The target was a bacterial cysteine-rich CPCC domain-containing protein, modelled with this sequence: MIIIQCPCCGYYTISVDETQDIIIDFCEVCGWQYDWVAQKYPDRIIGPNHISLNDAKKYYKIFGVCCEGLRKNDWRDPLPEEFPENNS

The starting binder was an antibody Fv with these heavy-chain and light-chain sequences: VH: QITLKESGPTLVKPTQTLTLTCTVSGFSLTSYNVHWIRQPPGKALEWLGVILSDGTKQYNAAFMSRLTITKDNSKNQVVLTMNNMDPVDTATYYCARNAEDDVYLEYWGQGTLVTVSS VL: DIQMTQSPSSLSASVGDRVTITCKASQDINEYLAWYQQKPGKAPKLLIYDATNRHTGVPDRFSGSGYGTDFTFTISSLQPEDIATYFCQQYYSDPFTFGQGTKLEIK

Modelled complex:
């Protein structure tokens, strides 16, 4: 299992199955569900999060979650090992 | 002239592994994504998965336990491997390329019928 | 998974008739819907993308409309070469799912 950055919040919270190379997880910090189409076309409102990736990033910076309808209290703070500076 | 062509066995026994090769021409596998789709006789098309230009893969969850998509950019080949075949997997298998800078499927191969039978 | 419900399942019409086929998505897919034509034994051919845009080389008699959950595909004046199965596909969220198809026949 490989851990990669959440494209919304930037913390290392997304788990990938090495045998499948498929992103099937979601971020426990901001609630973003990984979606290759939304990442490829970050200004489109497309994919399971129902918000563009670029708008989700802005929303996260203000509200601590990726989109309207999520509650901050349902999501956790990032762990020390999830910070970008602790991964390289 | 952009082309995709599926090749591989046309008959597979239950429990065996299917391997299909999509050979492409007229575009680079480093610039476009290639999808696999199948159509059981008389039924709707089913999206199986995609391999992206950068080599990242995404599979339909219904098939991901037995599905592998790989590619060789220099050989212009995309390979579908599906384990533990069953008669319900009998279908015409297609590979298809996305439209430039978009998601929808613009070019399709001719398809190859794979029959799974004892 | 997003279900695509297409109607009718089959349709018989005369040359020159206006033909209308619908797809309904089980959830909002915005404009991310394509329409394909498939003739027997052949691969699908893209006609319409993003719900309303004709693909290059597709005749003006083919059109699409809709946004969200309800989509319509129209042939304004049916031609003999339009005998085929037509189906929609959503590409809003994987798995990308297809309608069951509408088999179009000429009377």
């Amino acid at each position: 299992m490989i851990i990669i950055q959440c494209p919304c919040c930037g913390y290392y919270t997304i788990s990938v199955d090495e045998t499948q190379d498929i992103i099937i997880d979601f971020c426990e910090v901001c609630g973003w569900q990984y979606d290759w189409v939304a990442q490829k076309y970050p200004d489109r409102i497309i994919g399971p999060n129902h918000i563009s990736l670029n708008d989700a990033k802005k929303y996260y910076k203000i509200f601590g979650v990726c989109c309207e309808g999520l509650r901050k209290n349902d999501w956790r703070d990032p762990l020390p090992e999830e910070f970008p500076e602790n991964n390289s | 002239q952009i082309t995709l062509k599926e090749s591989g066995p046309t008959l597979v026994k239950p429990t065996q592994t299917l391997t299909l090769t999509c050979t492409v021409s007229g575009f680079s596998l480093t610039s476009y994504n290639v999808h696999w789709i199948r159509q059981p006789p008389g039924k709707a098309l089913e999206w199986l998965g995609v391999i992206l230009s950068d080599g990242t893969k995404q599979y339909n969850a219904a098939f991901m336990s037995r599905l592998t998509i790989t590619k060789d950019n220099s050989k212009n080949q995309v390979v579908l491997t599906m384990n533990n075949m069953d008669p319900v997997d009998t279908a015409t298998y297609y590979c298809a390329r996305n439209a430039e800078d978009d998601v929808y499927l613009e070019y399709w191969g001719q398809g190859t019928l794979v029959t799974v039978s004892s | 998974d997003i279900q695509m419900t297409q109607s009718p399942s089959s349709l018989s019409a005369s040359v020159g008739d206006r033909v209308t086929i619908t797809c309904k998505a089980s959830q909002d897919i915005n404009e991310y819907l394509a329409w394909y034509q498939q003739k027997p034994g052949k691969a699908p051919k893209l006609l319409i993308y993003d719900a309303t845009n004709r693909h290059t080389g597709v005749p003006d008699r083919f059109s699409g409309s809709g946004y969200g959950t309800d989509f319509t595909f129209t042939i304004s004046s049916l031609q003999p070469e339009d005998i085929a199965t037509y189906f929609c596909q959503q590409y809003y969220s994987d798995p990308f799912t297809f309608g069951q198809g509408t088999k179009l026949e000429i009377k």

The site comprised a target helix bearing Trp36 and the loops on either side of it. Heavy-chain Val50, Leu52 and Gln58 and light-chain Phe96 surrounded this tryptophan, while CDR-H3 met target Tyr41 and Arg44. Light-chain Asn30, Tyr32 and Tyr92 lay along the target loop from Arg44 to His50. Residues are numbered sequentially along each chain, not by an antibody scheme.

All structures, and the effects of every replacement, were inferred from computation rather than measured. Each variant was built on the best design so far, termed the reference, and compared with it.

With heavy-chain L52I and Y59Q and light-chain N30W, the binder was predicted to bind less tightly than the starting design. Heavy-chain Leu52 had rested against target Trp36, and light-chain Asn30 had hydrogen-bonded to the backbone of target Ile45, whereas heavy-chain Tyr59 had made no consistent contact. The variant could not be placed reliably on the target. A bulky indole may have been a poor substitute for the small amide, but altered packing on target Trp36 was also a plausible cause.

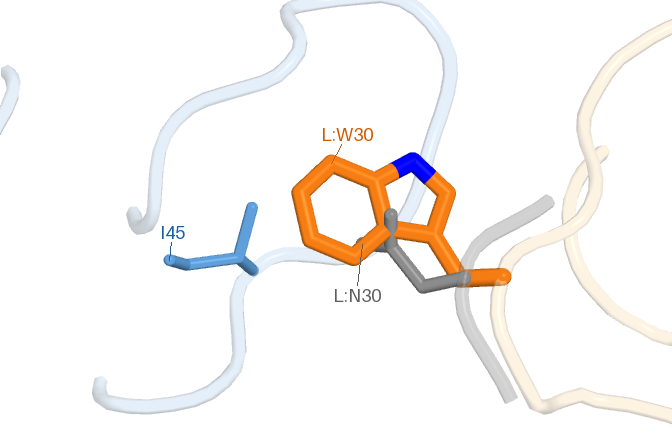
Light-chain N30W is shown by target Ile45, with the old side chain gray, the new one orange and the target blue. Only one of the repeated predictions is pictured each time, with dashes for its possible hydrogen bonds; only those that persist from model to model count as bonds in the text.

The light-chain S93D and D94R variant engaged the target far more strongly than the reference did in the prediction, and became the new reference. In CDR-L3, Asp94 had held a negative charge close to target Asp35, and Arg94 formed a salt bridge with that residue instead. Light-chain Ser93 had only grazed target Gly47 and Pro48, whereas Asp93 lay against the proline, although it brought its own carboxylate near target Asp35. Turning repulsion into attraction at position 94 was a likely explanation, but the two replacements were not tested apart.

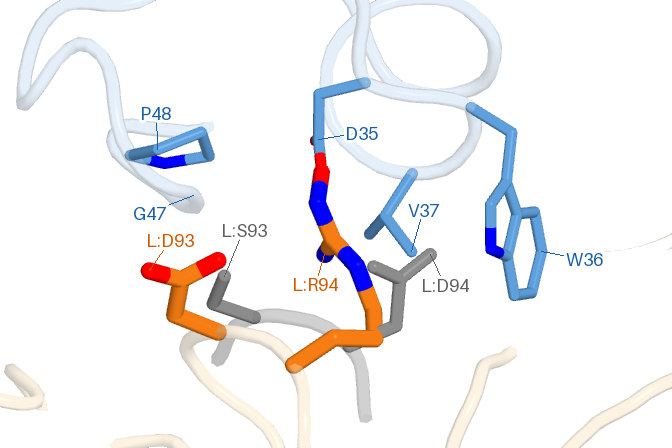
Light-chain D94R and S93D are shown with target Asp35, Trp36, Val37, Gly47 and Pro48.

In the variant with heavy-chain N33Y and Q58H and light-chain N30W, the modelled association was far weaker than in the reference. Heavy-chain Asn33 had skimmed target Trp36 and Gln58 had contacted it, so two new rings may have crowded the tryptophan. The light-chain amide that bonded to target Ile45 was also removed again. No dependable binding geometry emerged to distinguish these possibilities.

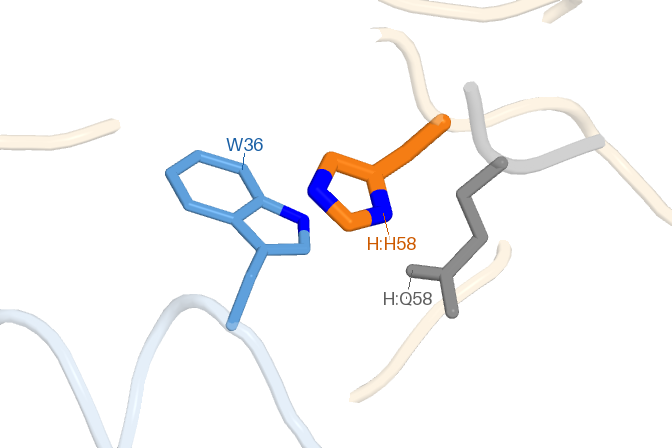
Heavy-chain Q58H is shown beside target Trp36.

Predicted binding after light-chain Y32D and Y92D was far worse than that of the reference. Light-chain Tyr32 had covered target Arg44 and Ile46. Light-chain Tyr92 had lain across target Ile46, Gly47 and His50, with a main-chain hydrogen bond to the glycine and a further bond to the histidine. The variant's placement was uncertain, but short, charged aspartates presumably could not replace the broad ring surfaces around the nonpolar isoleucine.

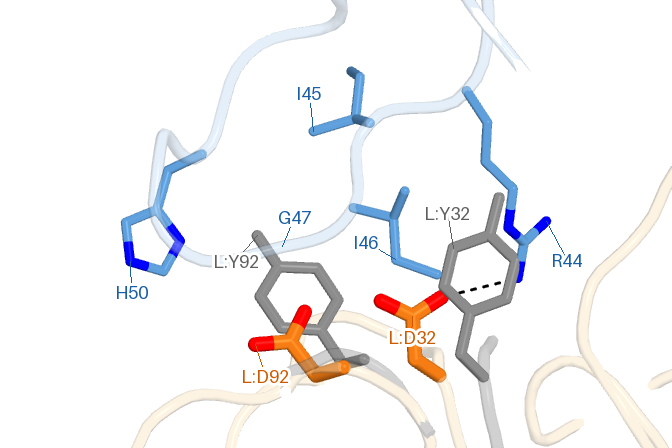
Light-chain Y92D and Y32D are shown with target Arg44, Ile45, Ile46, Gly47 and His50.

Heavy-chain T56L, assessed against the target, gave a gain in predicted affinity and was carried forward. In CDR-H2, Thr56 had scarcely reached target Asp21, whereas the longer leucine settled against it. Elsewhere, light-chain Arg94 gained contact with target Val37, and light-chain Asp93 no longer sat close to target Asp35. The benefit may therefore have combined local packing with a small adjustment across the interface.

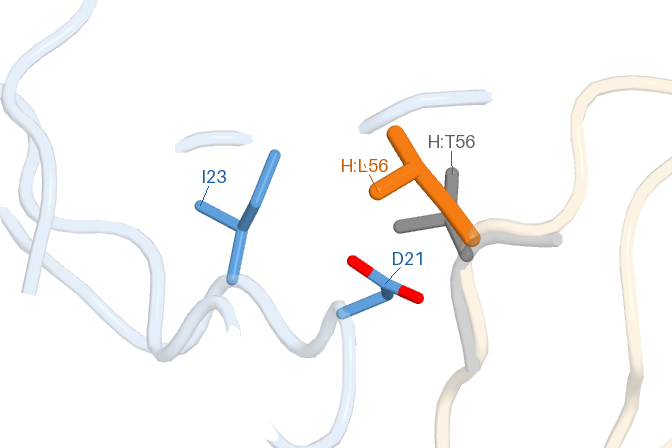
Heavy-chain T56L is shown with target Asp21 and Ile23.

With heavy-chain Y32N and D102E and light-chain Y32F, the binder was expected to bind more tightly, and all three replacements entered the reference. Light-chain Phe32 kept the contacts with target Arg44 and Ile46 and added Tyr41. Heavy-chain Asp102 had made a backbone hydrogen bond to target Tyr41 and a salt bridge with Arg44; Glu102 hydrogen-bonded to the tyrosine but lacked the bridge. Heavy-chain position 32 had no stable contact before or after. Heavy-chain His35 and Val103 also gained contact with target Trp36, and heavy-chain Leu56 with target Val16. Broader nonpolar packing may have outweighed the lost bridge, although no single replacement could be credited.

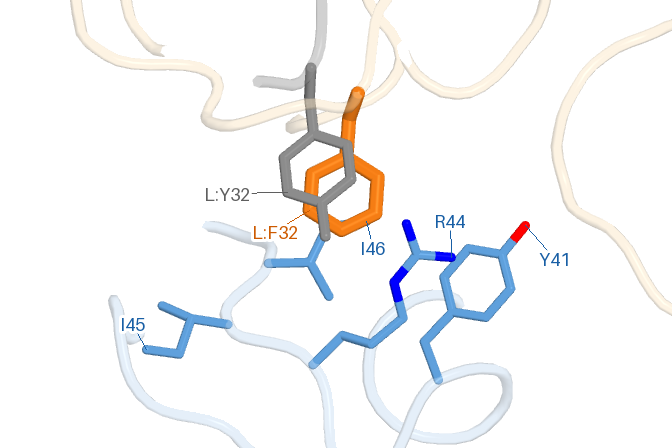
Light-chain Y32F is shown with target Tyr41, Arg44, Ile45 and Ile46.

The variant with heavy-chain N33D and light-chain E31Q and D93S was computed to engage the target less strongly than the reference did. Heavy-chain Asp33 formed a new salt bridge with target Lys40, and heavy-chain Glu102 gained packing against target Tyr41. However, light-chain Gln31 only brushed target Arg44, with which Glu31 had paired, and light-chain Ser93 lost the contact with target Pro48. The new charge pair apparently did not compensate for these losses.

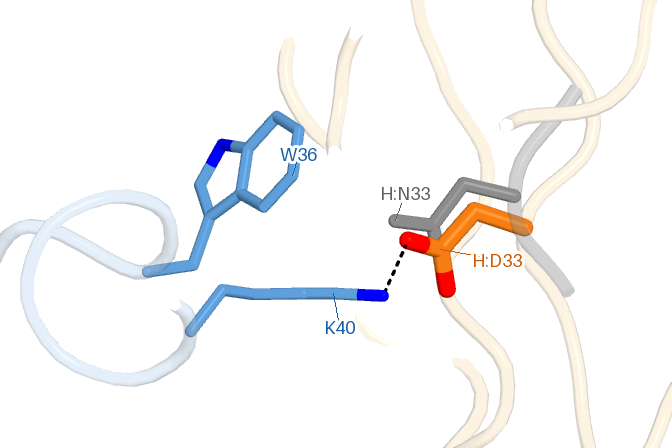
Heavy-chain N33D is shown with target Trp36 and Lys40.

In the variant with heavy-chain V103T and light-chain D50G and D93G, the predicted interaction was much weaker than in the reference. Heavy-chain Val103 had nestled among target Trp36, Val37, Lys40 and Tyr41, with a backbone hydrogen bond to the last. Light-chain Asp50 had formed a salt bridge with target Arg44, and light-chain Asp93 had met target Pro48. No reliable complex was obtained. Threonine resembles valine in shape but would put a hydroxyl in largely nonpolar surroundings, and the glycines removed both acidic side chains, so any of the three could have contributed.

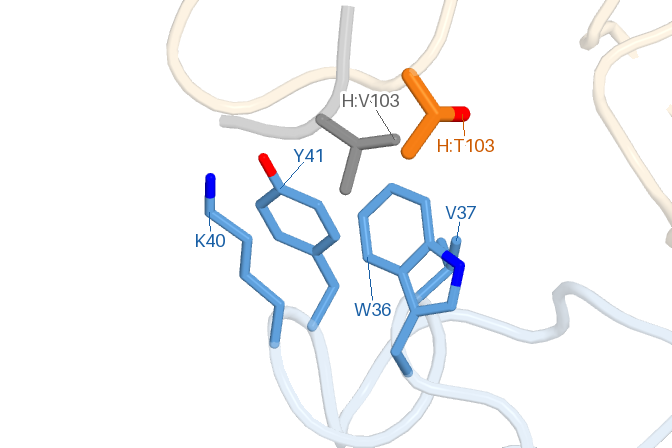
Heavy-chain V103T is shown with target Trp36, Val37, Lys40 and Tyr41.

Computed binding after heavy-chain L52I alone was far worse than that of the reference. Isoleucine still contacted target Trp36, as leucine had, and heavy-chain Asp101 even gained a backbone hydrogen bond to target Lys40. The contacts thus did not explain the loss. One possibility was that isoleucine, which branches closer to the backbone, fitted the indole less well.

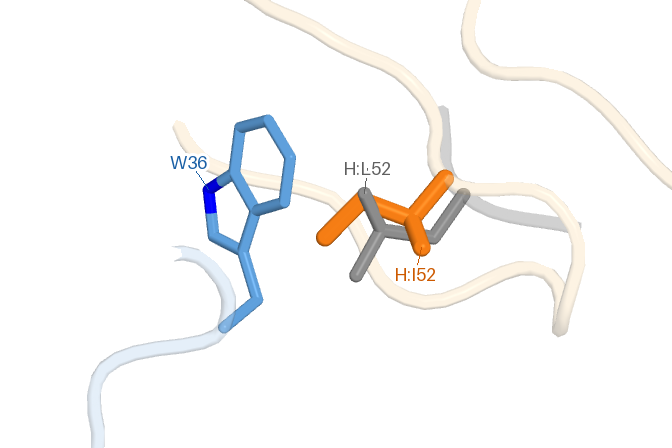
Heavy-chain L52I is shown beside target Trp36.

The variant combining heavy-chain N33M and E102Q with light-chain Y92Q showed a large loss in predicted affinity. Heavy-chain Met33 made fuller contact with target Trp36, and heavy-chain Gln102 both hydrogen-bonded to target Tyr41 and leaned on it. Light-chain Gln92 retained the contact with target Ile46 and the hydrogen bonds to Gly47, but lost the packing on that glycine and all interaction with target His50. Light-chain Phe32 also parted from target Tyr41. The lost contacts pointed to the missing ring at position 92, without isolating it.

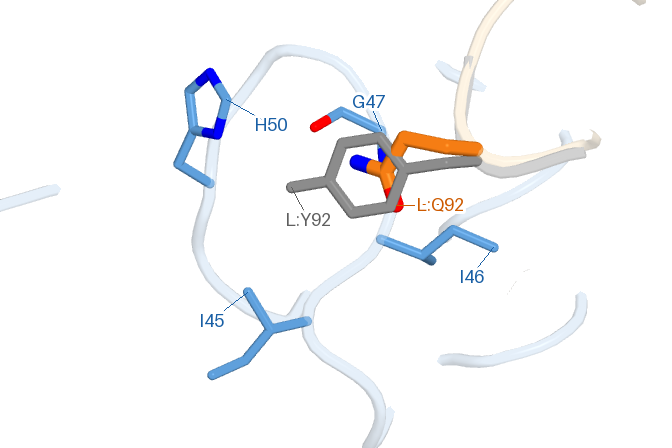
Light-chain Y92Q is shown with target Ile45, Ile46, Gly47 and His50.

With heavy-chain L52N and V103I and light-chain Y92F, the binder was predicted to bind far less tightly. Its position on the target was unresolved, leaving only the earlier contacts as a guide. Heavy-chain Asn52 would offer target Trp36 a polar amide in place of a hydrocarbon, and heavy-chain Ile103 would add bulk against the helix. Light-chain Phe92 lacked the hydroxyl that had probably bonded to target His50.

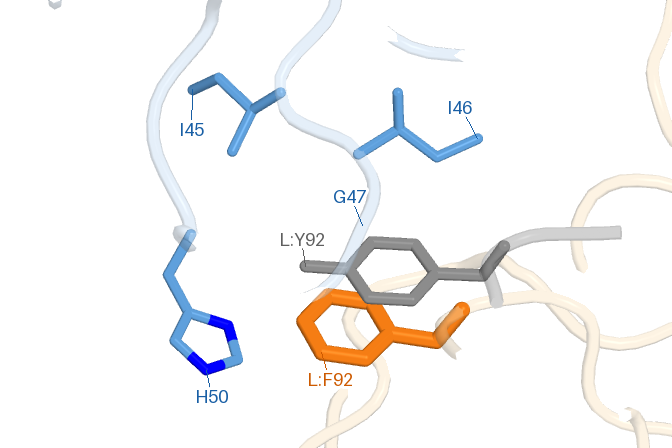
Light-chain Y92F is shown with target Ile45, Ile46, Gly47 and His50.

The heavy-chain D101K and light-chain D50L variant, as modelled, engaged the target much less strongly than the reference did. The two aspartates had formed salt bridges with target Lys40 and Arg44, respectively, and both bridges disappeared. Heavy-chain Lys101 made only glancing contact with target Tyr41, while light-chain Leu50 lay against the arginine without balancing its charge. This basic part of the target appeared to favor acidic partners.

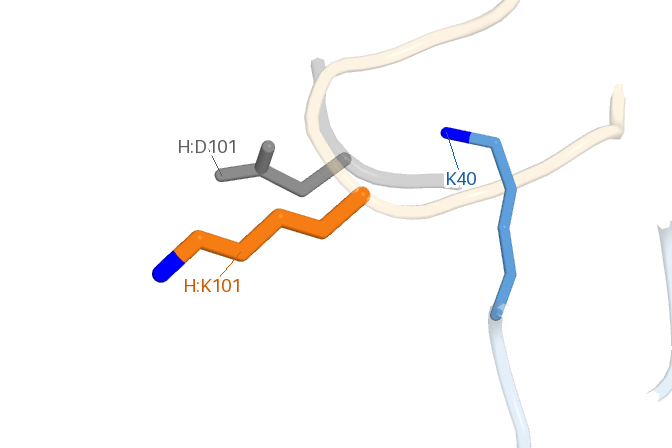
Heavy-chain D101K is shown beside target Lys40.

In the variant with heavy-chain L52Y and light-chain F32V and D93M, the computed association was far weaker than in the reference. Light-chain Val32 reached target Ile46 but no longer Tyr41 or Arg44, while light-chain Met93 contacted target Gly47 as well as Pro48. Heavy-chain Tyr52 still met target Trp36, but the surrounding contacts changed: heavy-chain Asn33 and Asp54 gained interactions with the tryptophan, whereas heavy-chain His35 and Val50 lost their packing and Gln58 its hydrogen bond. Heavy-chain Leu56 gained contact with target Tyr34. Both the missing light-chain ring and the rearranged tryptophan pocket may have been costly.

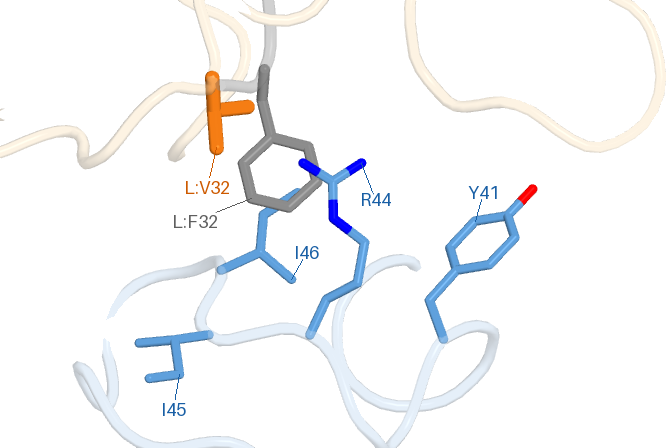
Light-chain F32V is shown with target Tyr41, Arg44, Ile45 and Ile46.

Expected binding after heavy-chain V103F alone was far worse than that of the reference. Valine had fitted among target Trp36, Val37, Lys40 and Tyr41, and the phenylalanine variant found no well-defined placement. The ring was probably too large. Together with the threonine and isoleucine variants, which carried other replacements, this suggested a space selective for both size and polarity.

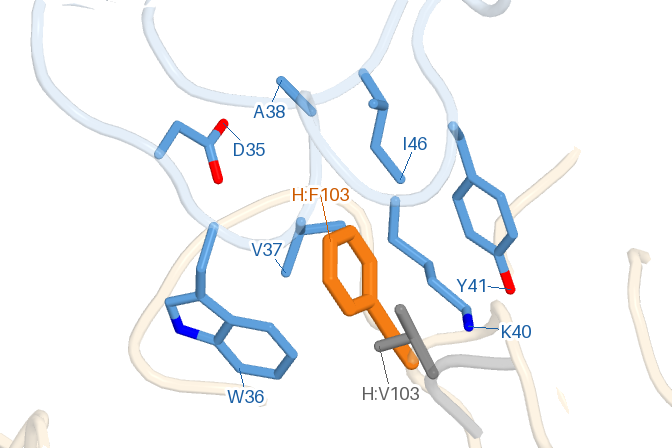
Heavy-chain V103F is laid onto the earlier design's pose, with target Asp35, Trp36, Val37, Ala38, Lys40, Tyr41 and Ile46.

Heavy-chain L56S with light-chain F32Y and R94P gave a large loss in modelled affinity. Heavy-chain Leu56 had contacted target Val16, which a small polar serine would be unlikely to cover. Light-chain Arg94 had paired with target Asp35 and rested on Val37; proline could not supply that charge and might have reshaped CDR-L3. Light-chain Tyr32 restored the starting residue beside target Tyr41, Arg44 and Ile46. The complex was too uncertain to confirm any of these effects.

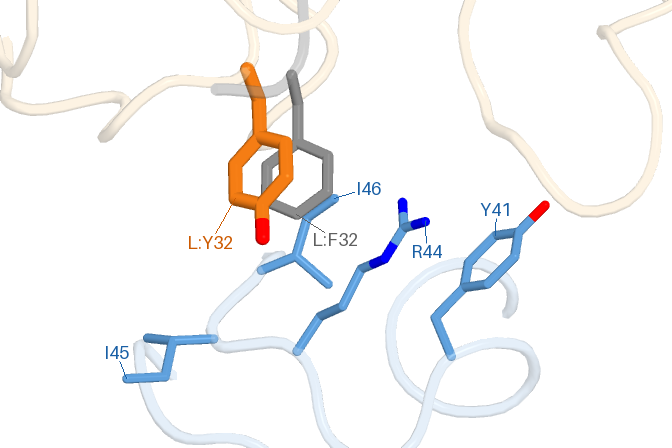
Light-chain F32Y is shown with target Tyr41, Arg44, Ile45 and Ile46.

The best design carried heavy-chain Y32N, T56L and D102E and light-chain Y32F, S93D and D94R, and was predicted to bind far better than the starting antibody. Its sequences were: VH: QITLKESGPTLVKPTQTLTLTCTVSGFSLTSNNVHWIRQPPGKALEWLGVILSDGLKQYNAAFMSRLTITKDNSKNQVVLTMNNMDPVDTATYYCARNAEDEVYLEYWGQGTLVTVSS VL: DIQMTQSPSSLSASVGDRVTITCKASQDINEFLAWYQQKPGKAPKLLIYDATNRHTGVPDRFSGSGYGTDFTFTISSLQPEDIATYFCQQYYDRPFTFGQGTKLEIK

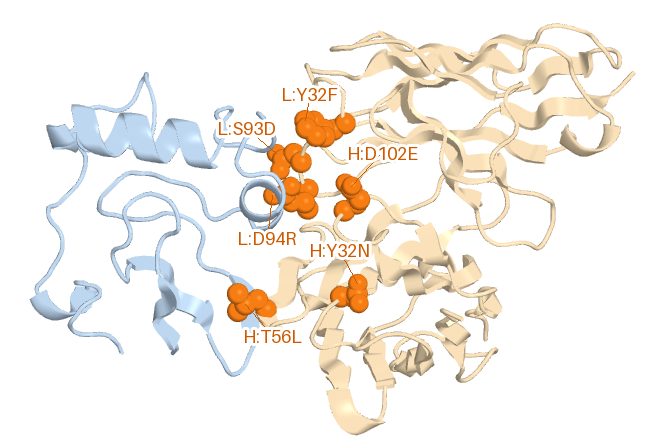
The final complex is shown with the target pale blue, the binder pale orange and the side chains that differ from the start as orange spheres.

Overall, the predictions favored a closely fitted nonpolar core around target Trp36, with leucine at heavy-chain 52 and valine at heavy-chain 103, supported by heavy-chain His35, Val50 and Gln58 and light-chain Phe96. Leucine at heavy-chain 56 extended the packing toward target Val16. Along the target loop from Tyr41 to His50, they favored aromatic rings, namely light-chain Phe32 and Tyr92, with the small amide of light-chain Asn30 bonding to the target backbone.

Around this core, the predictions favored complementary charges: light-chain Arg94 opposite target Asp35, heavy-chain Asp101 opposite target Lys40, and light-chain Glu31 and Asp50 opposite target Arg44. The clearest replacements to avoid were heavy-chain L52I and V103F, each strongly disfavored alone. Combined variants also argued against removing the light-chain rings, placing tryptophan at light-chain 30, or giving up those salt bridges, even when new contacts appeared elsewhere.